# A nanobody against a Wenyingzhuangia glyoxalase

The target is a glyoxalase from Wenyingzhuangia, possibly one domain of it.

Target sequence: MQNKQSLRPVITTAEINEHTSATEKFQNTVLRPVIKMQHHIIIALFNSYLKHSDFDINTLEKDKRMEFLKTVVSRNQHMRNQYVGIVSGMFTDEEFDHYLTNPAEYGRRIIQIIGQRLQDSY

Starting nanobody, numbered sequentially: QVQLQESGGGLVQPGGSLRLSCAASGDISSFILLGWYRQSPGKQRELVATILHDGSEYHVYSVKGRFTISRENAKNAWYLQMNSLKPEDTGVYYCHAIRDLVPSSWGQGTQVTVSS

In silico complex, binder last:
């Protein structure tokens, strides 16, 4: 339990205070740190998909490459499920219980953050 | 798995034109990327052109301005219009499609020969 949290990086994010919604608090204190911690695995999985597609993403200009990355992550349900598992598997029991109060919303936020991370990495 | 079949290859003089067609066995409207590759003698297969789901097109620099990719979702087909053909355009042309980055689909290839 505590070992999962101790591995997490410190994230400088938007202000967290008593006015921050429970959803935004969870995103900023759990989702973003876990996603950053899992960066190498997130990239490795995406590279495996690119390899199997027989497509060299570097042939696209940067703006088209960014749009391609955003589109693929939003549309590939199998990849989305793998990413949610990679991230949520690093939650503590209490964090996972909270995730289950709104799994569709938190799943969407996980994919949004990973999508931006992929755009920043290629 | 969608099956792809190329047509429209042949022998043409330098400066001539050909139009390649790729027919798919199923619906292509949801595919993220449709494309054409070619393999010249003694070389590796290379990208020629792609058209993305949003309609964006990319052409490799050596064919830009001469080749045009287009798609016709109603016929489950896409095309490569090749103008001002040069001997270095000679090769086997393959159509290629990606739905969601799961194993992609390839055609069997069609020969294009540009020779006097």
């Amino acid at each position: 339990m505590q070992n999962k949290q101790s591995l997490r990086p410190v994230i400088t994010t938007a202000e967290i205070n008593e006015h921050t919604s429970a959803t935004e608090k969870f995103q900023n204190t759990v989702l973003r740190p876990v996603i950053k911690m899992q960066h190498h695995i997130i990239i490795a999985l995406f590279n495996s998909y690119l390899k199997h597609s027989d497509f060299d993403i570097n042939t696209l200009e940067k703006d088209k490459r960014m749009e391609f990355l955003k589109t693929v992550v939003s549309r590939n349900q199998h990849m989305r499920n793998q990413y949610v598992g990679i991230v949520s598997g690093m939650f503590t029991d209490e964090e996972f219980d909270h995730y289950l109060t709104n799994p569709a919303e938190y799943g969407r936020r996980i994919i949004q953050i990973i999508g931006q991370r992929l755009q920043d990495s290629y | 798995q969608v099956q792809l079949q190329e047509s429209g290859g042949g022998l043409v003089q330098p400066g001539g034109s050909l139009r390649l067609s790729c027919a798919a066995s199923g619906d292509i409207s949801s595919f993220i990327l449709l494309g054409w590759y070619r393999q010249s003698p003694g070389k590796q297969r290379e990208l020629v052109a792609t058209i993305l789901h949003d309609g964006s097109e990319y052409h490799v620099y050596s064919v830009k301005g001469r080749f045009t990719i287009s798609r016709e979702n109603a016929k489950n087909a896409w095309y490569l219009q090749m103008n001002s053909l040069k001997p270095e355009d000679t090769g086997v042309y393959y159509c290629h499609a990606i739905r969601d980055l799961v194993p992609s689909s390839w055609g069997q290839g069609t020969q294009v020969t540009v020779s006097s």

All structures and changes in binding described here were predicted by computer, and none was checked by experiment.

## The CDR loops along target residues 49 to 75

The first variant, Tyr58Ala/His96Asn, scored below the parent sequence. In the nanobody, Tyr58 of CDR2 had rested against the target's Thr59, and His96 of CDR3 had hydrogen-bonded to the backbone of the target's Ser53. The variant could not be placed reliably, so the cost of each mutation remained unclear.

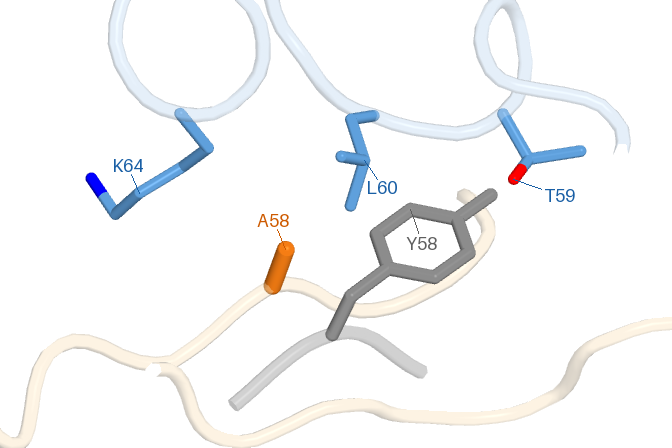
Tyr58Ala near target Thr59, Leu60 and Lys64, with the old side chain gray, the new one orange and target residues blue. Throughout, dashed lines are the polar contacts of just the one model drawn; the text follows the consensus of the predictions, so the two can differ.

Ile32Ser/Arg99Gly made no real predicted difference. In CDR1, Ile32 had touched the target's Phe68 and Val72, while serine kept only Phe68. Gly99 gained a backbone hydrogen bond to target Tyr49, where arginine had no lasting contact. The nanobody shifted, bringing its Ile98 against target Tyr49 and Phe68, so gains may have offset losses.

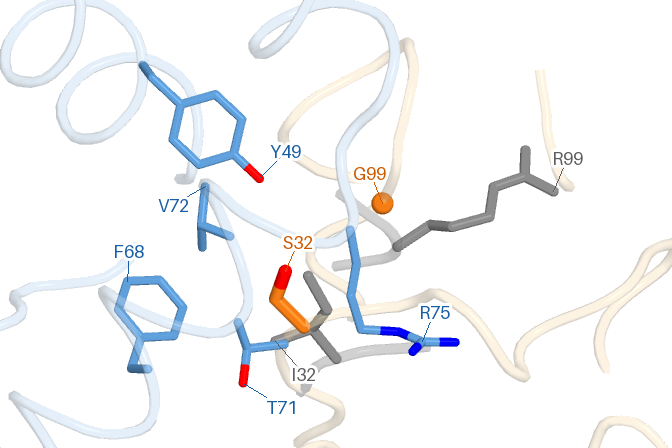
Ile32Ser/Arg99Gly with target Tyr49, Phe68, Val72 and Arg75.

With Thr50Ile/Pro103Ser, the score again held level. Isoleucine in CDR2 reached the target's Phe55, which threonine had not, while position 103 in CDR3 only grazed target His52 as either residue.

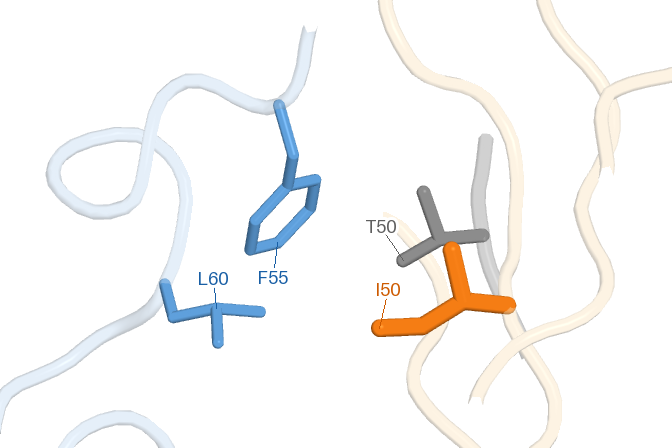
Thr50Ile beside target Phe55 and Leu60.

Thr50Ile/Pro103Thr also scored alongside the parent sequence. Ile50 met target Phe55 again, and Thr103 stayed at the fringe of target His52. The added hydrophobic contact brought no net benefit in either pairing, so the starting sequence remained the parent.

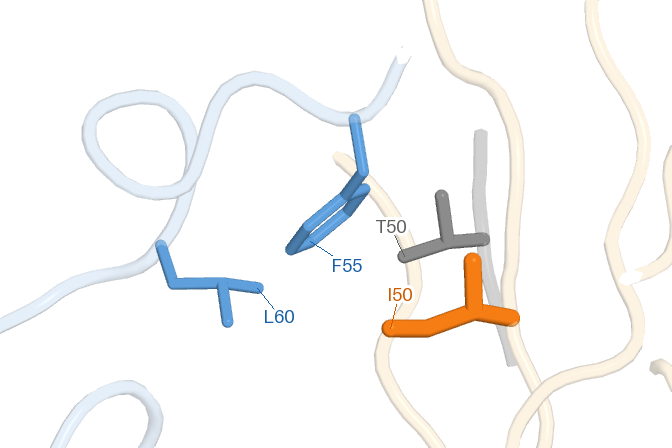
Thr50Ile with target Phe55 and Leu60.

## CDR3 and CDR2 near target Asn76 and Thr59

For Asp100Arg/Leu101Trp, the predicted effect was strongly negative. Asp100 had lain against the target's Asn76 and hydrogen-bonded to it through its backbone. Leu101 had nestled among target Phe46, Tyr49, Leu50, Ser53 and Val72. No dependable pose emerged, but the larger side chains may have crowded the site, and arginine would have brought positive charge near target Arg75.

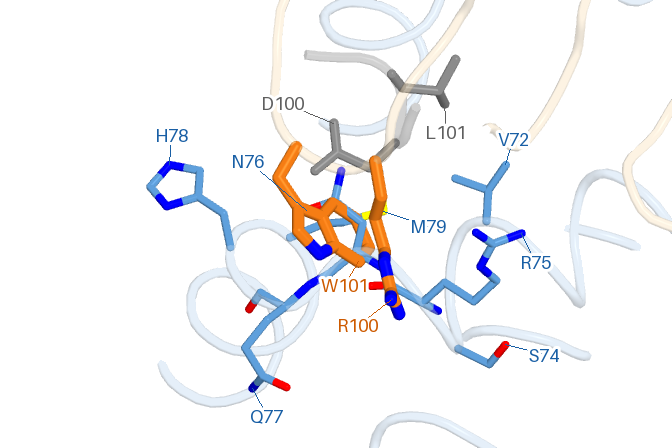
Asp100Arg/Leu101Trp laid onto the earlier design's pose, near target Val72, Arg75, Asn76 and His78.

Tyr58Gln/Ser104Gly scored far above the parent sequence. Where tyrosine had simply leaned on target Thr59, glutamine hydrogen-bonded to the backbone of Thr59 and Glu61 and lay against Leu60 and Glu61. A flexible amide is well suited to such exposed backbone. In CDR3, Gly104 traded serine's bonds with target Ser53 and Asp54 for a backbone-to-backbone bond with target His52.

The nanobody also shifted: its Leu33 reached target Leu60, its Leu52 reached Glu67, and its Leu101 left Tyr49. Neither mutation was tested alone, and both were carried forward in the new parent sequence.

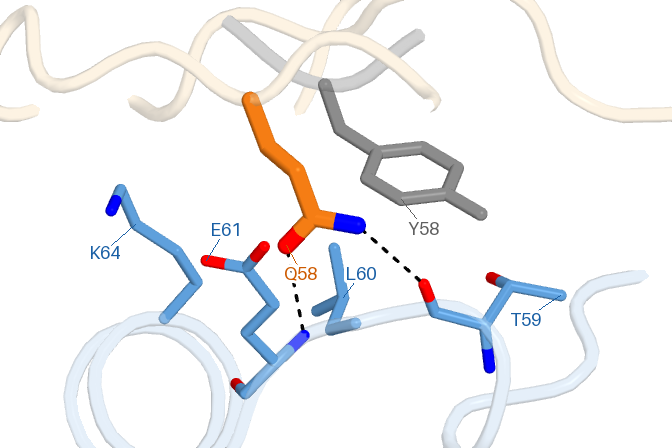
Tyr58Gln with target Thr59, Leu60, Glu61 and Lys64.

## The target helix around Lys64 and the rim at His52

Ile32Leu/Ser56Asp had a negative predicted effect. Leucine kept isoleucine's contacts with target Phe68, Thr71 and Val72, and added Arg75. In CDR2, Ser56 had touched target Lys64, whereas aspartate sat close to target Asp63. Repulsion between like charges was a plausible cause, and the nanobody also lost its His96 bond to target Ser53.

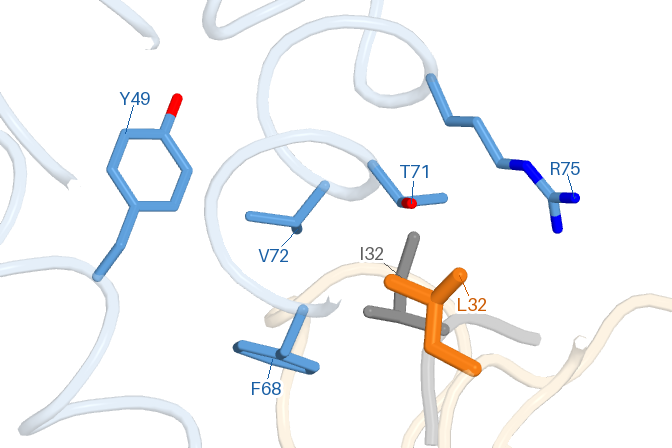
Ile32Leu with target Phe68, Thr71, Val72 and Arg75.

Ser56Gly/Glu57Asp left the prediction essentially unchanged. Glycine only brushed target Lys64 and Glu67, and position 57 remained marginal to Lys64. Serine's contact therefore seemed dispensable.

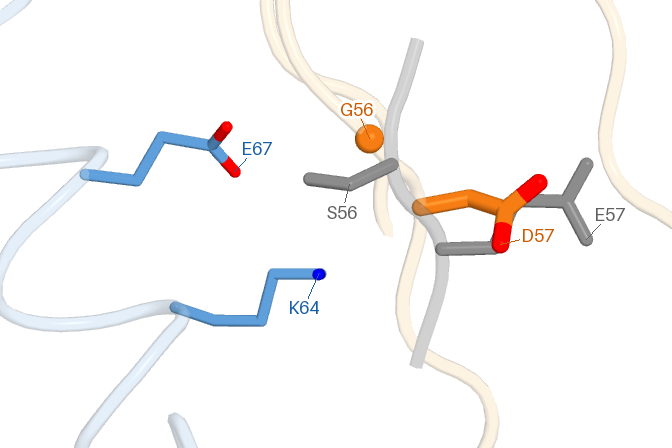
Ser56Gly/Glu57Asp near target Lys64 and Glu67.

Ser56Asp/Gly104Tyr scored below the parent sequence. Asp56 kept contact with target Lys64 but again approached Asp63. Tyrosine spread over target His52, Ser53 and Asp54, without glycine's backbone bond, and the nanobody's His96 bond disappeared once more. Two setbacks sharing Asp56 cast suspicion on its charge, though tyrosine's bulk may have contributed.

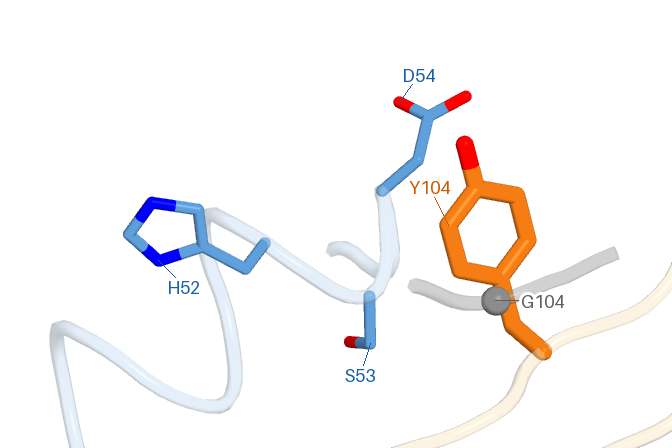
Gly104Tyr with target His52, Ser53 and Asp54.

The predicted effect of Ser56Val/Asp100Tyr was sharply negative. Valine still touched target Lys64, and tyrosine kept the backbone bond to target Asn76 while adding contact with Arg75. Elsewhere, the nanobody's Leu52 lost target Lys64 and its His53 lost Thr71. The contacts did not explain so large a drop, although this was another poor result with a bulky residue at 100.

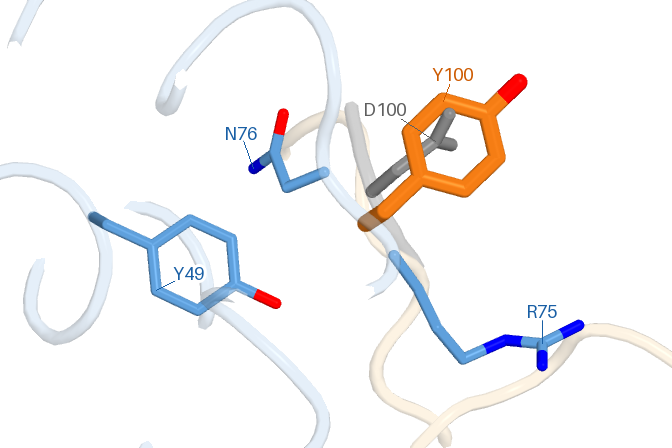
Asp100Tyr with target Tyr49, Arg75 and Asn76.

Ile32Leu/Gly104Ser came out about even with the parent sequence. Leucine held target Thr71 and Val72 but let go of Phe68. The restored serine kept the backbone bond to target His52 and added one to Ser53. Glycine thus appeared inessential, which pointed indirectly to Gln58 as the main source of the earlier gain.

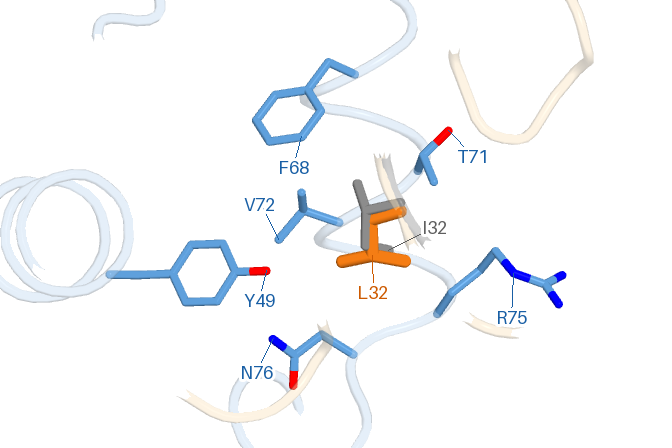
Ile32Leu among target Phe68, Thr71, Val72 and Arg75.

Asp54His/Arg99Met was predicted to be neutral. The nanobody's Asp54 had sat against the like-charged target Glu67, and histidine relieved that pairing but hardly touched the target. Methionine lost the backbone bond that Arg99 made to target Tyr49 in this parent. The nanobody's Asp100 also formed a salt bridge with target Arg75, so the changes may have cancelled.

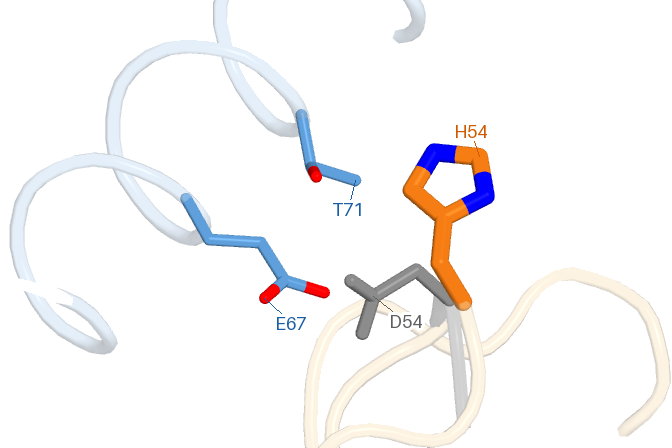
Asp54His near target Glu67 and Thr71.

## The patch around target Phe55 and Phe68, and the edge at Arg75

Ile32Gly/Leu33Phe scored far below the parent sequence. Glycine gave up isoleucine's hold on target Phe68, Thr71 and Val72. Phenylalanine kept leucine's contacts with target Phe55 and Leu60 but missed Phe68, as did the nanobody's Leu52. Uncovering Phe68 probably mattered, since the tolerated variant with Ser32 had retained that contact, and the one with Leu32 and Ser104 had left Leu33 in place.

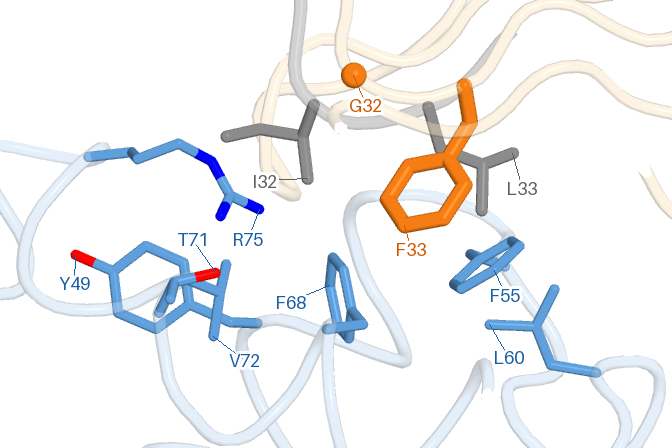
Ile32Gly/Leu33Phe with target Phe55, Leu60, Phe68 and Val72.

For Glu57Thr/Asp100Ala, the predicted effect was positive. Threonine, like glutamate, only skimmed target Lys64. Alanine kept aspartate's contact and backbone bond with target Asn76, and added a backbone bond to Tyr49 and contact with Arg75. A small side chain may have let the loop settle closer, although removing negative charge at 57 could also have helped. Both mutations entered the parent sequence.

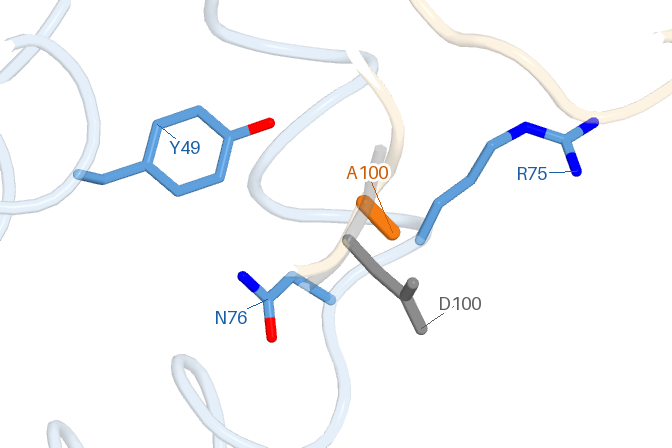
Asp100Ala with target Tyr49, Arg75 and Asn76.

Ala100Pro/Leu101Glu scored on a par with this new parent. Proline, which has no backbone NH, lost the bond to target Tyr49 but kept the Asn76 bond and the Arg75 contact. Leu101 by now only grazed target Asn76 and His78, and glutamate lay against His78. Having left its hydrophobic niche, position 101 apparently could accept a charge.

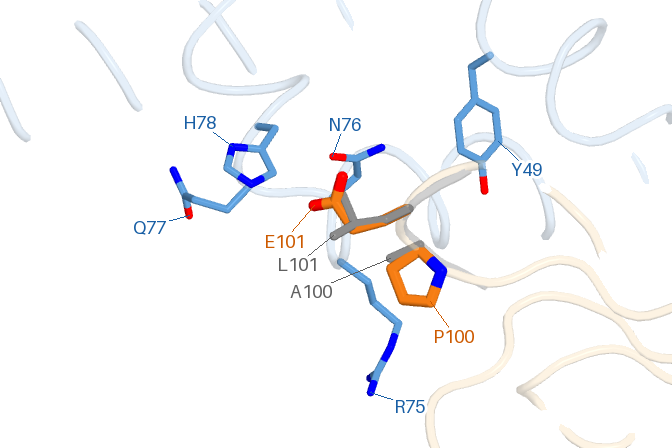
Ala100Pro/Leu101Glu with target Tyr49, Arg75, Asn76 and His78.

## CDR2 and its neighbors around target Glu67

Ser30Ala/Leu52Tyr fell below the parent sequence. In CDR1, alanine made a backbone bond to target Arg75, which serine had scarcely reached. Leu52 had fitted against target Lys64, Glu67 and Phe68, whereas tyrosine lay against Leu60 and Lys64. New hydrogen bonds formed nearby, but they may not have repaid the lost cover over Phe68.

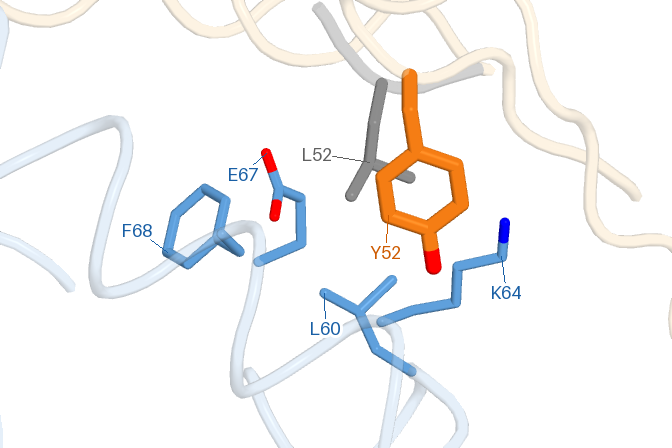
Leu52Tyr with target Leu60, Lys64, Glu67 and Phe68.

Ser56Arg/Ile98Ala had a large negative predicted effect. Arginine exchanged serine's contact with target Lys64 for salt bridges to Asp63 and Glu67. Alanine lost all of Ile98's contacts, with target Tyr49, Ser53, Phe55 and Phe68, and the bonds from the nanobody's His96 and Arg99 vanished too. Exposed salt bridges probably could not replace that hydrophobic center, though a cost from arginine itself was not excluded.

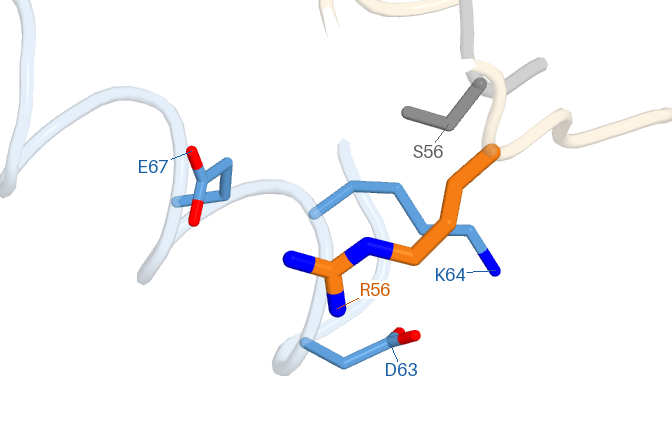
Ser56Arg with target Asp63, Lys64 and Glu67.

## What this surface asks of a binder

The best design carried Glu57Thr/Tyr58Gln/Asp100Ala/Ser104Gly. It scored far above the starting nanobody, and its interface was modelled with confidence.

Its sequence: QVQLQESGGGLVQPGGSLRLSCAASGDISSFILLGWYRQSPGKQRELVATILHDGSTQHVYSVKGRFTISRENAKNAWYLQMNSLKPEDTGVYYCHAIRALVPGSWGQGTQVTVSS

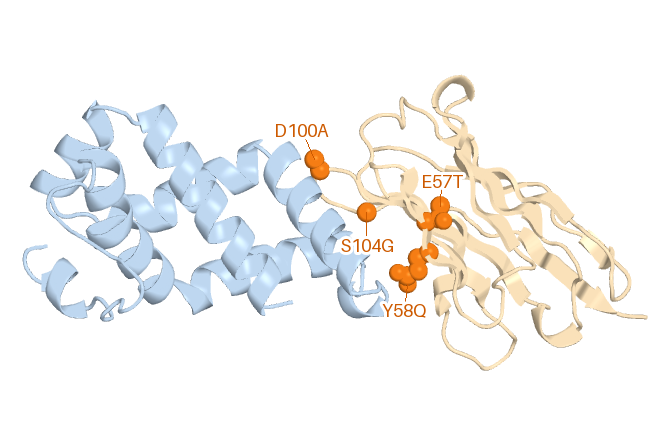
The whole final complex, with the target pale blue, the nanobody pale orange and the side chains that differ from the start as orange spheres.

Overall, the predictions favored medium-sized aliphatic side chains at nanobody positions 32, 33, 52 and 98, covering target Phe68 and its neighbors Tyr49, Phe55 and Val72. Position 32 had some latitude, accepting serine or leucine in certain pairings.

Around that center, they favored hydrogen bonds involving backbone: Gln58 to target Thr59 and Glu61, His96 to Ser53, and a compact residue at 100 to Asn76. Glycine or serine at 104 suited target His52, and a small, uncharged residue at 56 suited the space beside Lys64. Framework Trp106 kept its bond to target Asp54 from start to finish.

The predictions disfavored variants with bulk at 100 or 104, with aspartate, valine or arginine at 56, with aromatic rings at 33 or 52, or with position 32 or 98 stripped to glycine or alanine. Because mutations always came in pairs, each of these preferences remains an inference.